Client: The target is regucalcin from Protostomia: MFYTHSIPRKIFSYDYDIHSGEASREEVVVDFTDKEWSEYGMPDGMTTDVMDKLWVAAFKSSRVFQIDPETGKILQTIKFPVSEMTSCCFGGPNYDELYVTSSHLSLTDEEFKNNEPLAGSLFKVTETGAKGRPAFSFQG

The starting minibinder is: QKVHAYPPIASFIITEDEAERFIREILPNAEMAEISRRLGGLIRLYIYRKDGKERVALVQRIGGLYRVTIFELQPEELNIN

A model of the two together, with the target as the first chain:
């Protein structure tokens, strides 16, 4: 018996109307539908840099990709010692350090212990060649 | 590029009221990044300092509760490149 879920392995862009709250002009920016799972996984959390490139955590790929959204071209690939990359953002004093989150949600105890003991760690990537934007200071 | 790993030093599940208090106590000095997951809710990452050390709090909503995971970036650093 076969059991298939169609999980979108795509990233979309939208034009957003701030007055109506409506999104329009949906476009596919990244398409991993026919790509190998072990290398490309599934797009998860993402952020942008000041050159408007995408930085995408690819769940089950062990990778974060920097992607040019105008061409869909991968500009950089960062590899990690764990498979479940979940999201990323820029930080540090110059906003040029990429923080990457990970999980171990789908790992068995044996896979966690033997194959991916760093799963669930926060990773920090330096020398990215890129800068993010400063986040809000919350006055709460 | 160089990759450094920081295992969690604490993880706990709290109510919404407790999460609001936790965030309020760290927010005046925290840099916050709001991170979306493609299939789910928002994840917030708070970068702050405590006792001279850089910390990160990862705050995830799970139904009516919140998971908070704390990382401390200075005492354990793994260079894997």
């Amino acid at each position: 018996m076969f059991y298939t879920h169609s999980i979108p392995r795509k990233i979309f862009s939208y034009d957003y109307d701030i007055h109506s709250g409506e999104a329009s002009r949906e476009e596919v920016v990244v398409d991993f539908t026919d790509k190998e799972w072990s290398e490309y996984g599934m797009p998860d959390g993402m952020t942008t840099d000041v050159m408007d490139k995408l930085w995408v955590a690819a769940f089950k790929s062990s990778r974060v990709f920097q992607i040019d959204p105008e061409t869909g071209k991968i500009l950089q690939t960062i590899k990690f010692p764990v498979s479940e990359m979940t999201s990323c953002c820029f930080g540090g004093p110059n906003y040029d350090e990429l923080y990457v989150t990970s999980s171990h949600l789908s790992l068995t105890d044996e896979e966690f212990k033997n194959n991916e003991p760093l799963a669930g760690s926060l990773f920090k990537v330096t020398e990215t060649g890129a800068k993010g934007r400063p986040a809000f200071s919350f006055q709460g | 590029q160089k990759v450094h790993a920081y295992p969690p030093i604490a993880s706990f599940i709290i109510t919404e009221d407790e999460a609001e208090r936790f965030i309020r106590e760290i927010l005046p000095n925290a840099e916050m990044a709001e991170i979306s997951r493609r299939l789910g809710g928002l994840i917030r990452l708070y970068i702050y300092r405590k006792d001279g050390k850089e910390r990160v709090a990862l705050v995830q909503r799970i139904g009516g509760l919140y998971r908070v995971t704390i990382f401390e970036l200075q005492p354990e650093e793994l260079n894997i490149n």

Consultant: All structures and outcomes here are computed, so stronger or weaker binding reflects a prediction rather than a measurement.

Client: What happens with K2I and F71V in the binder?

Consultant: Predicted binding is weaker than for the starting design, which remains the current lead. Binder position 2 keeps its backbone hydrogen bond to target T126, but isoleucine cannot form lysine's salt bridge with target E127. On another binder strand, F71 lies against target S121 and L122, while the smaller valine reaches only L122. Either loss could matter.

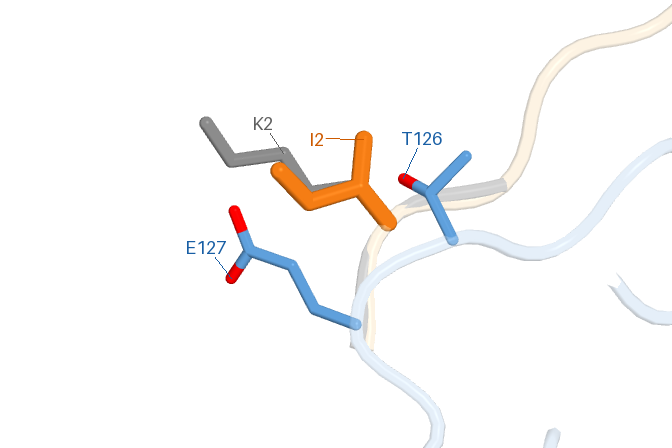
K2I beside target T126 and E127, with the old side chain gray, the new one orange and target residues blue. Dashes in these pictures mark polar contacts in a single prediction; the discussion ignores those that don't recur across predictions.

Client: What about Q1L with S36N?

Consultant: Predicted binding is about the same. At the binder's tip, leucine still touches target I78 and V125 but loses glutamine's hydrogen bond to the target T77 backbone. Binder N36 gains a backbone hydrogen bond to target S87, so the changes may offset each other.

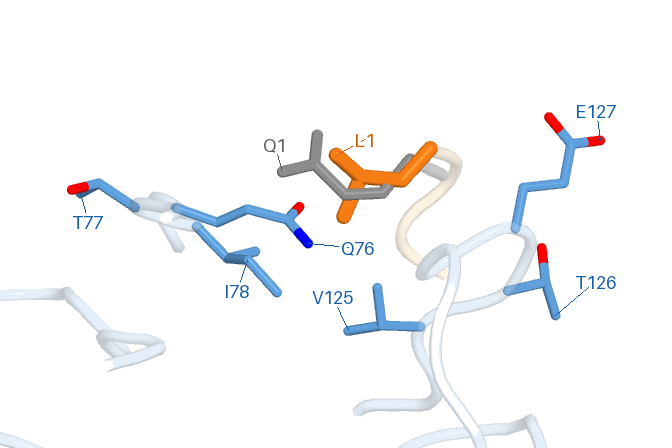
Q1L with target Q76 through I78 and V125 through E127.

Client: And R37N with F71I?

Consultant: This mutant is predicted to bind worse. From a binder loop, R37 forms a salt bridge with target D44 and leans on target T86; the short, neutral asparagine only grazes them. Binder I71, like valine, loses target S121. Again a charge pair and an aromatic ring disappear together.

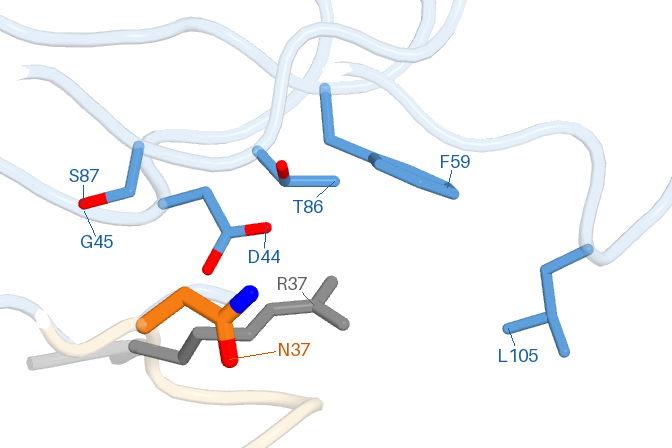
R37N amid target D44, G45, F59, T86, S87 and L105.

Client: How do E31L and F71Y fare?

Consultant: They leave predicted binding essentially unchanged. Binder L31 gives up glutamate's hydrogen bond to target Y95. Binder Y71 preserves the ring's contacts with target S121 and L122 and adds a hydrogen bond to the target G120 backbone. An aromatic ring seems to suit this spot.

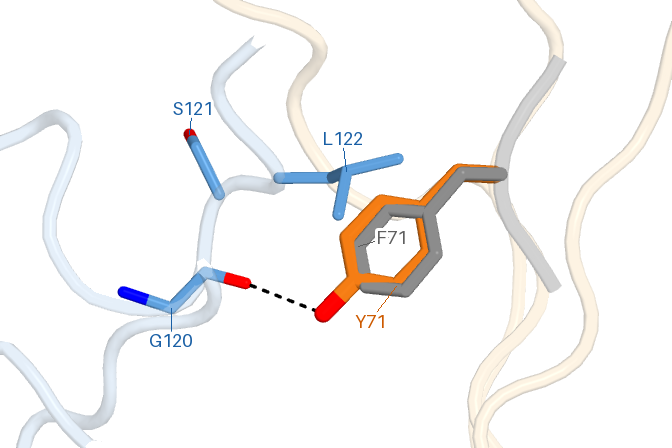
F71Y alongside target G120, S121 and L122.

Client: What do K2Y and L73V do?

Consultant: They weaken predicted binding. Binder Y2 touches target E127 but offers it no positive charge. In a binder loop, V73 still reaches target Y99 and K124, as leucine does. Both replacements of binder K2 accompany a decline, which suggests the salt bridge is useful, though neither is isolated.

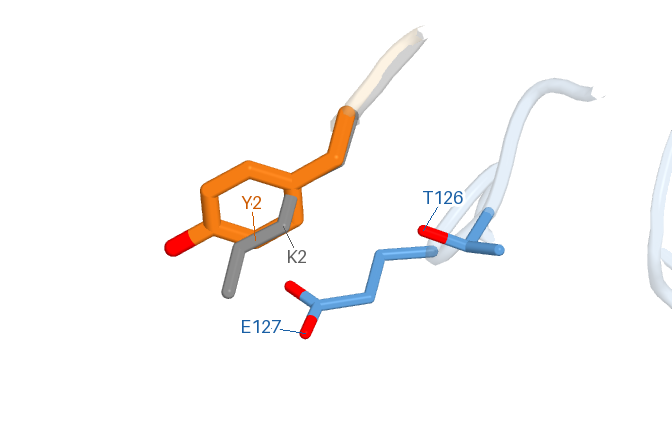
K2Y next to target T126 and E127.

Client: How about H4L with M32I?

Consultant: There is no clear difference in predicted binding. Binder position 4 hydrogen-bonds to target K124 through the backbone, which leucine does as well as histidine. Binder I32 gains contact with target F138, where methionine only skims the nearby surface, but brings no evident benefit.

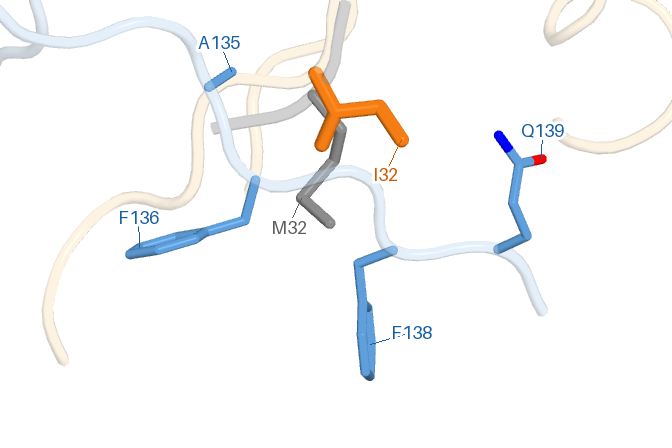
M32I near target A135, F136, F138 and Q139.

Client: And E54I together with F71A?

Consultant: Predicted binding is far weaker. Binder I54 cannot make glutamate's hydrogen bond to target Y99, and binder A71 retains only target L122. Removing the ring plausibly leaves this patch poorly filled. The hydrogen bond to Y99 also vanishes in the F71V and F71I mutants, so the effects are hard to separate.

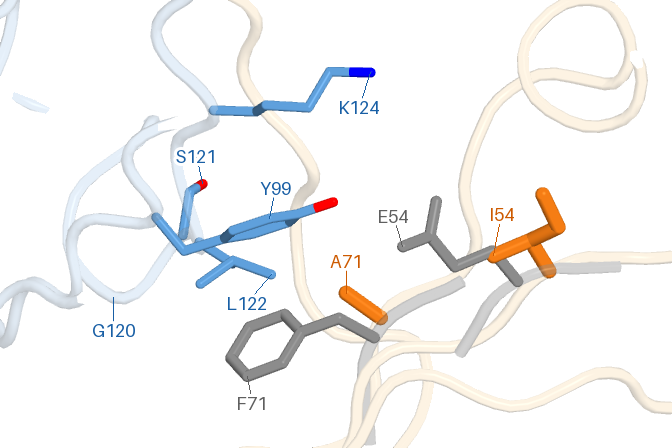
F71A and E54I with target Y99, G120, S121, L122 and K124.

Client: What comes of P7K and S36E?

Consultant: Predicted binding holds roughly steady, although the binder shifts its position. In the loop after the binder's first strand, K7 finds no stable partner, and proline has little contact to lose. Binder E36 bonds to target S87 through its backbone, as asparagine does, so that contact needs no negative charge.

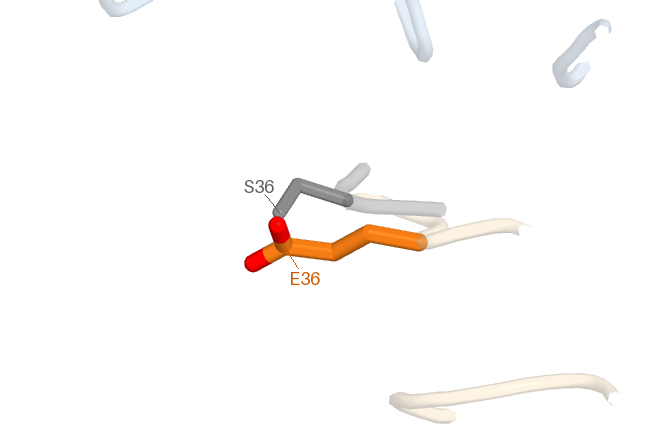
S36E, with no target residue close enough to be drawn.

Client: What if H4L is paired with Y6E?

Consultant: That mutant is predicted to bind much worse. Binder positions 4 and 6 keep their backbone hydrogen bonds to target K124 and L122. Since H4L is tolerated alongside M32I, suspicion falls on Y6E, which puts a charge near hydrophobic target L122. Binder E76 also ends up near the like-charged target E97, but the contacts don't fully explain so large a drop.

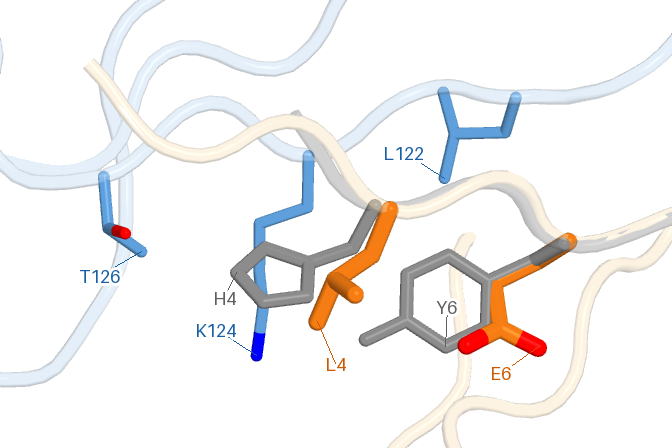
H4L and Y6E opposite target L122, K124 and T126.

Client: How does V3I with E34I turn out?

Consultant: Predicted binding is stronger, and this mutant becomes the current lead. Binder V3 sits among target F80, F123 and V125; isoleucine keeps those contacts and extends to target I78, probably filling the hydrophobic patch better. Binder position 34 has no stable contact before or after, though removing its charge could still contribute.

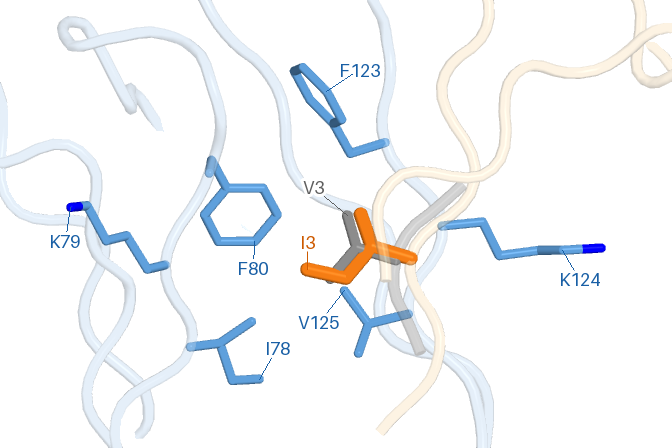
V3I among target I78, K79, F80, F123, K124 and V125.

Client: On that background, what about H4Y and I80V?

Consultant: Predicted binding matches the current lead's fairly closely. Binder Y4 retains histidine's backbone bond and contact with target K124. Near the binder's far end, the shorter V80 loses touch with target P81 at no apparent cost.

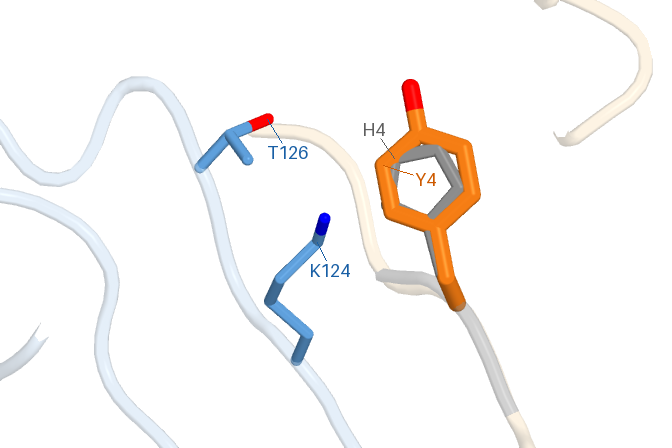
H4Y beside target K124 and T126.

Client: And R37H with Y46D?

Consultant: The pair is predicted to bind worse. Binder H37, shorter than arginine and mostly uncharged, loses the salt bridge to target D44 and the contact with target T86, echoing the R37N mutant. Binder position 46 has no lasting target contact either way, although aspartate could unsettle its strand.

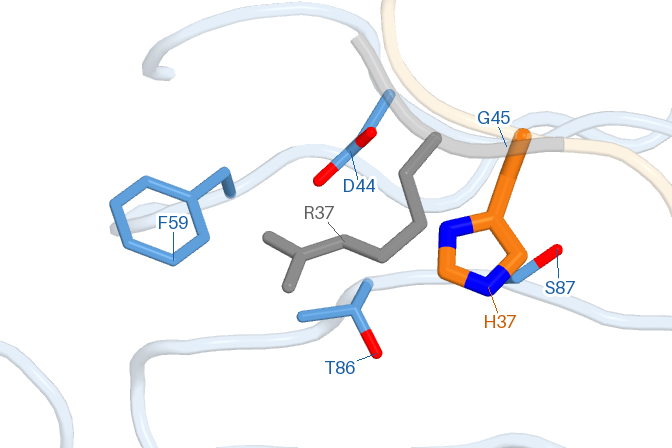
R37H with target D44, G45, F59, T86 and S87.

Client: What is the effect of I3V and I34D?

Consultant: Predicted binding weakens. Binder V3 no longer reaches target I78, and binder D34, like isoleucine, makes no stable contact. This fits a preference for isoleucine at position 3, but a negative charge returns at 34 too, so the positions remain entangled.

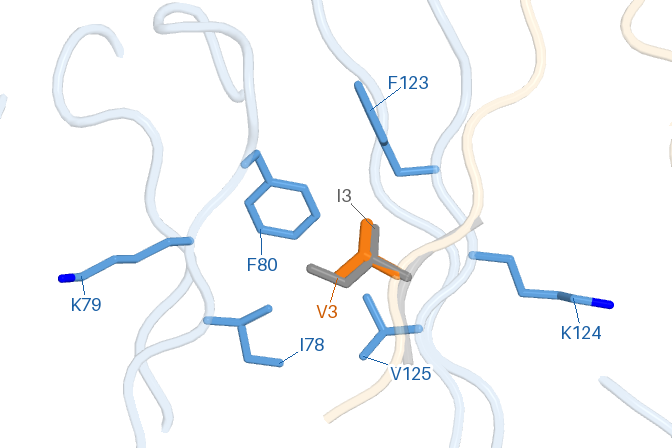
I3V among target I78, K79, F80, F123, K124 and V125.

Client: Where do L27F and A30G leave things?

Consultant: About level with the current lead in predicted binding. Binder F27 only brushes target F138, as leucine does. Binder G30 gains a backbone hydrogen bond to F138, and other binder residues approach that end of the target, without a clear payoff.

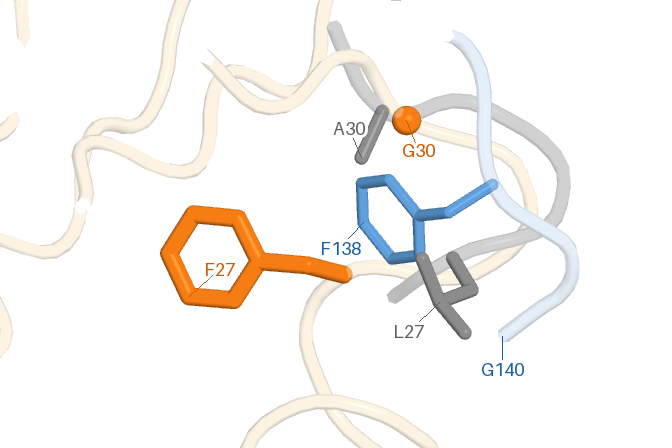
A30G and L27F near target F138 and G140.

Client: What about A30Q with I35F?

Consultant: This mutant is predicted to bind better and becomes the current lead, retaining I3 and I34. Where alanine hardly meets the target, binder Q30 rests against target G91 and G92 and hydrogen-bonds to the G92 backbone and target Y95. Binder F35 trades isoleucine's contacts with target S87 and C89 for a backbone hydrogen bond to S87.

The binder also repositions, bringing its M32 against target C89 and Y99 and its I34 against target S87. The gain may come from this reseated strand rather than either side chain alone.

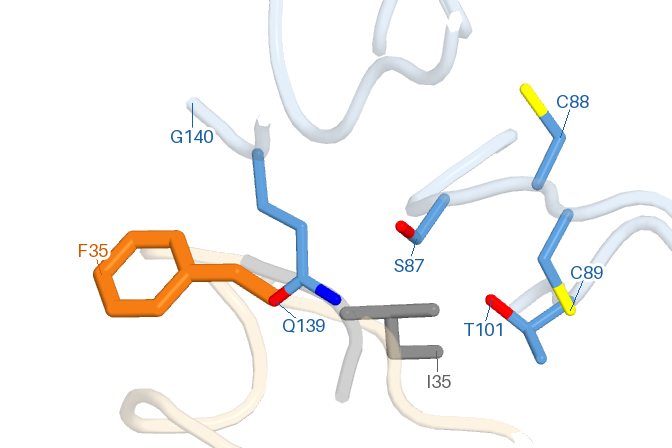
I35F with target S87, C88, C89, T101, Q139 and G140.

Client: How do H4Y and R37P compare with that?

Consultant: Predicted binding barely moves. Binder Y4 keeps the backbone bond to target K124. In the new arrangement, binder R37 hydrogen-bonds to target Y3, T4 and D44 but forms no salt bridge. Proline loses those bonds and simply rests against D44, while binder Y6 gains contacts with target L122 and K124. Arginine's value therefore seems to depend on how the binder sits.

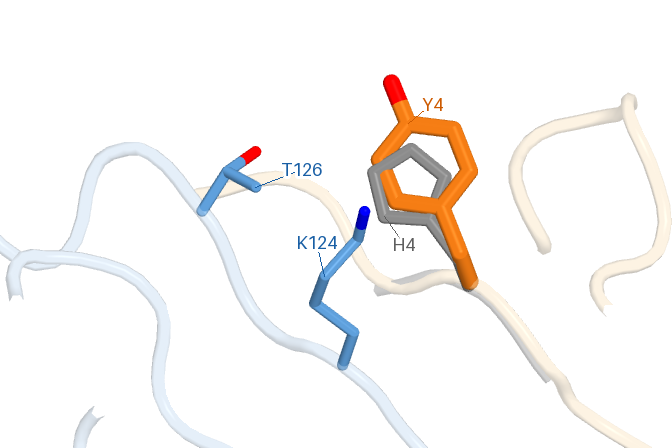
H4Y alongside target K124 and T126.

Client: And I34F with L42V?

Consultant: Predicted binding is again similar. Binder I34 now lies against target S87, C89 and T101; phenylalanine adds target C88 and Y99, but the extra bulk brings no clear gain. Binder position 42 has no stable target contact with either side chain.

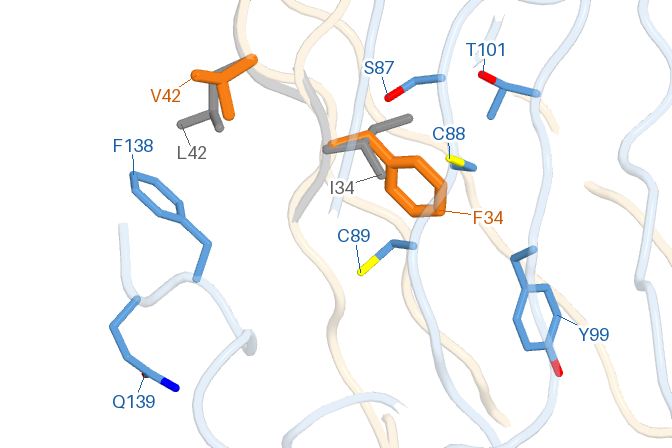
I34F and L42V with target S87, C88, C89, Y99, T101, F138 and Q139.

Client: Which design comes out best overall?

Consultant: The one carrying V3I, A30Q, E34I and I35F. It is predicted to bind far better than the start, with a confidently modelled interface. Its sequence is: QKIHAYPPIASFIITEDEAERFIREILPNQEMAIFSRRLGGLIRLYIYRKDGKERVALVQRIGGLYRVTIFELQPEELNIN

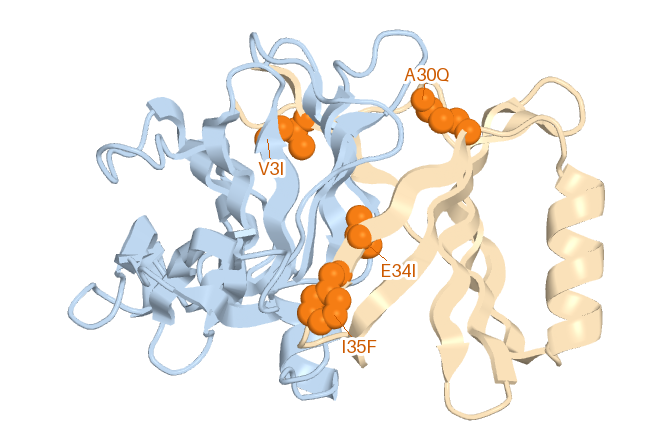
The final complex, with the target pale blue, the binder pale orange and side chains that differ from the start as orange spheres.

Client: So what does this target want from a binder?

Consultant: The predictions favor a first binder strand that pairs with the backbone of target L122, K124 and T126. Along it, they favor lysine at binder position 2 for target E127, isoleucine at 3 for the hydrophobic patch around target I78 and F123, and tyrosine over glutamate at 6. Position 4 is permissive. Binder position 71 does best with an aromatic ring against target S121 and L122.

On the binder's third strand, they favor glutamine at 30 for target G92 and Y95, together with phenylalanine at 35, whose backbone bonds to target S87. Isoleucine or phenylalanine at binder 34 suits the surface around target C89 and T101.

The changes to avoid are smaller aliphatic residues at binder 71, loss of the positive charge at 2, acidic residues at 6 and possibly 34, and replacing binder R37 while it forms a salt bridge with target D44. Because the changes come in pairs, each single-position preference remains an inference.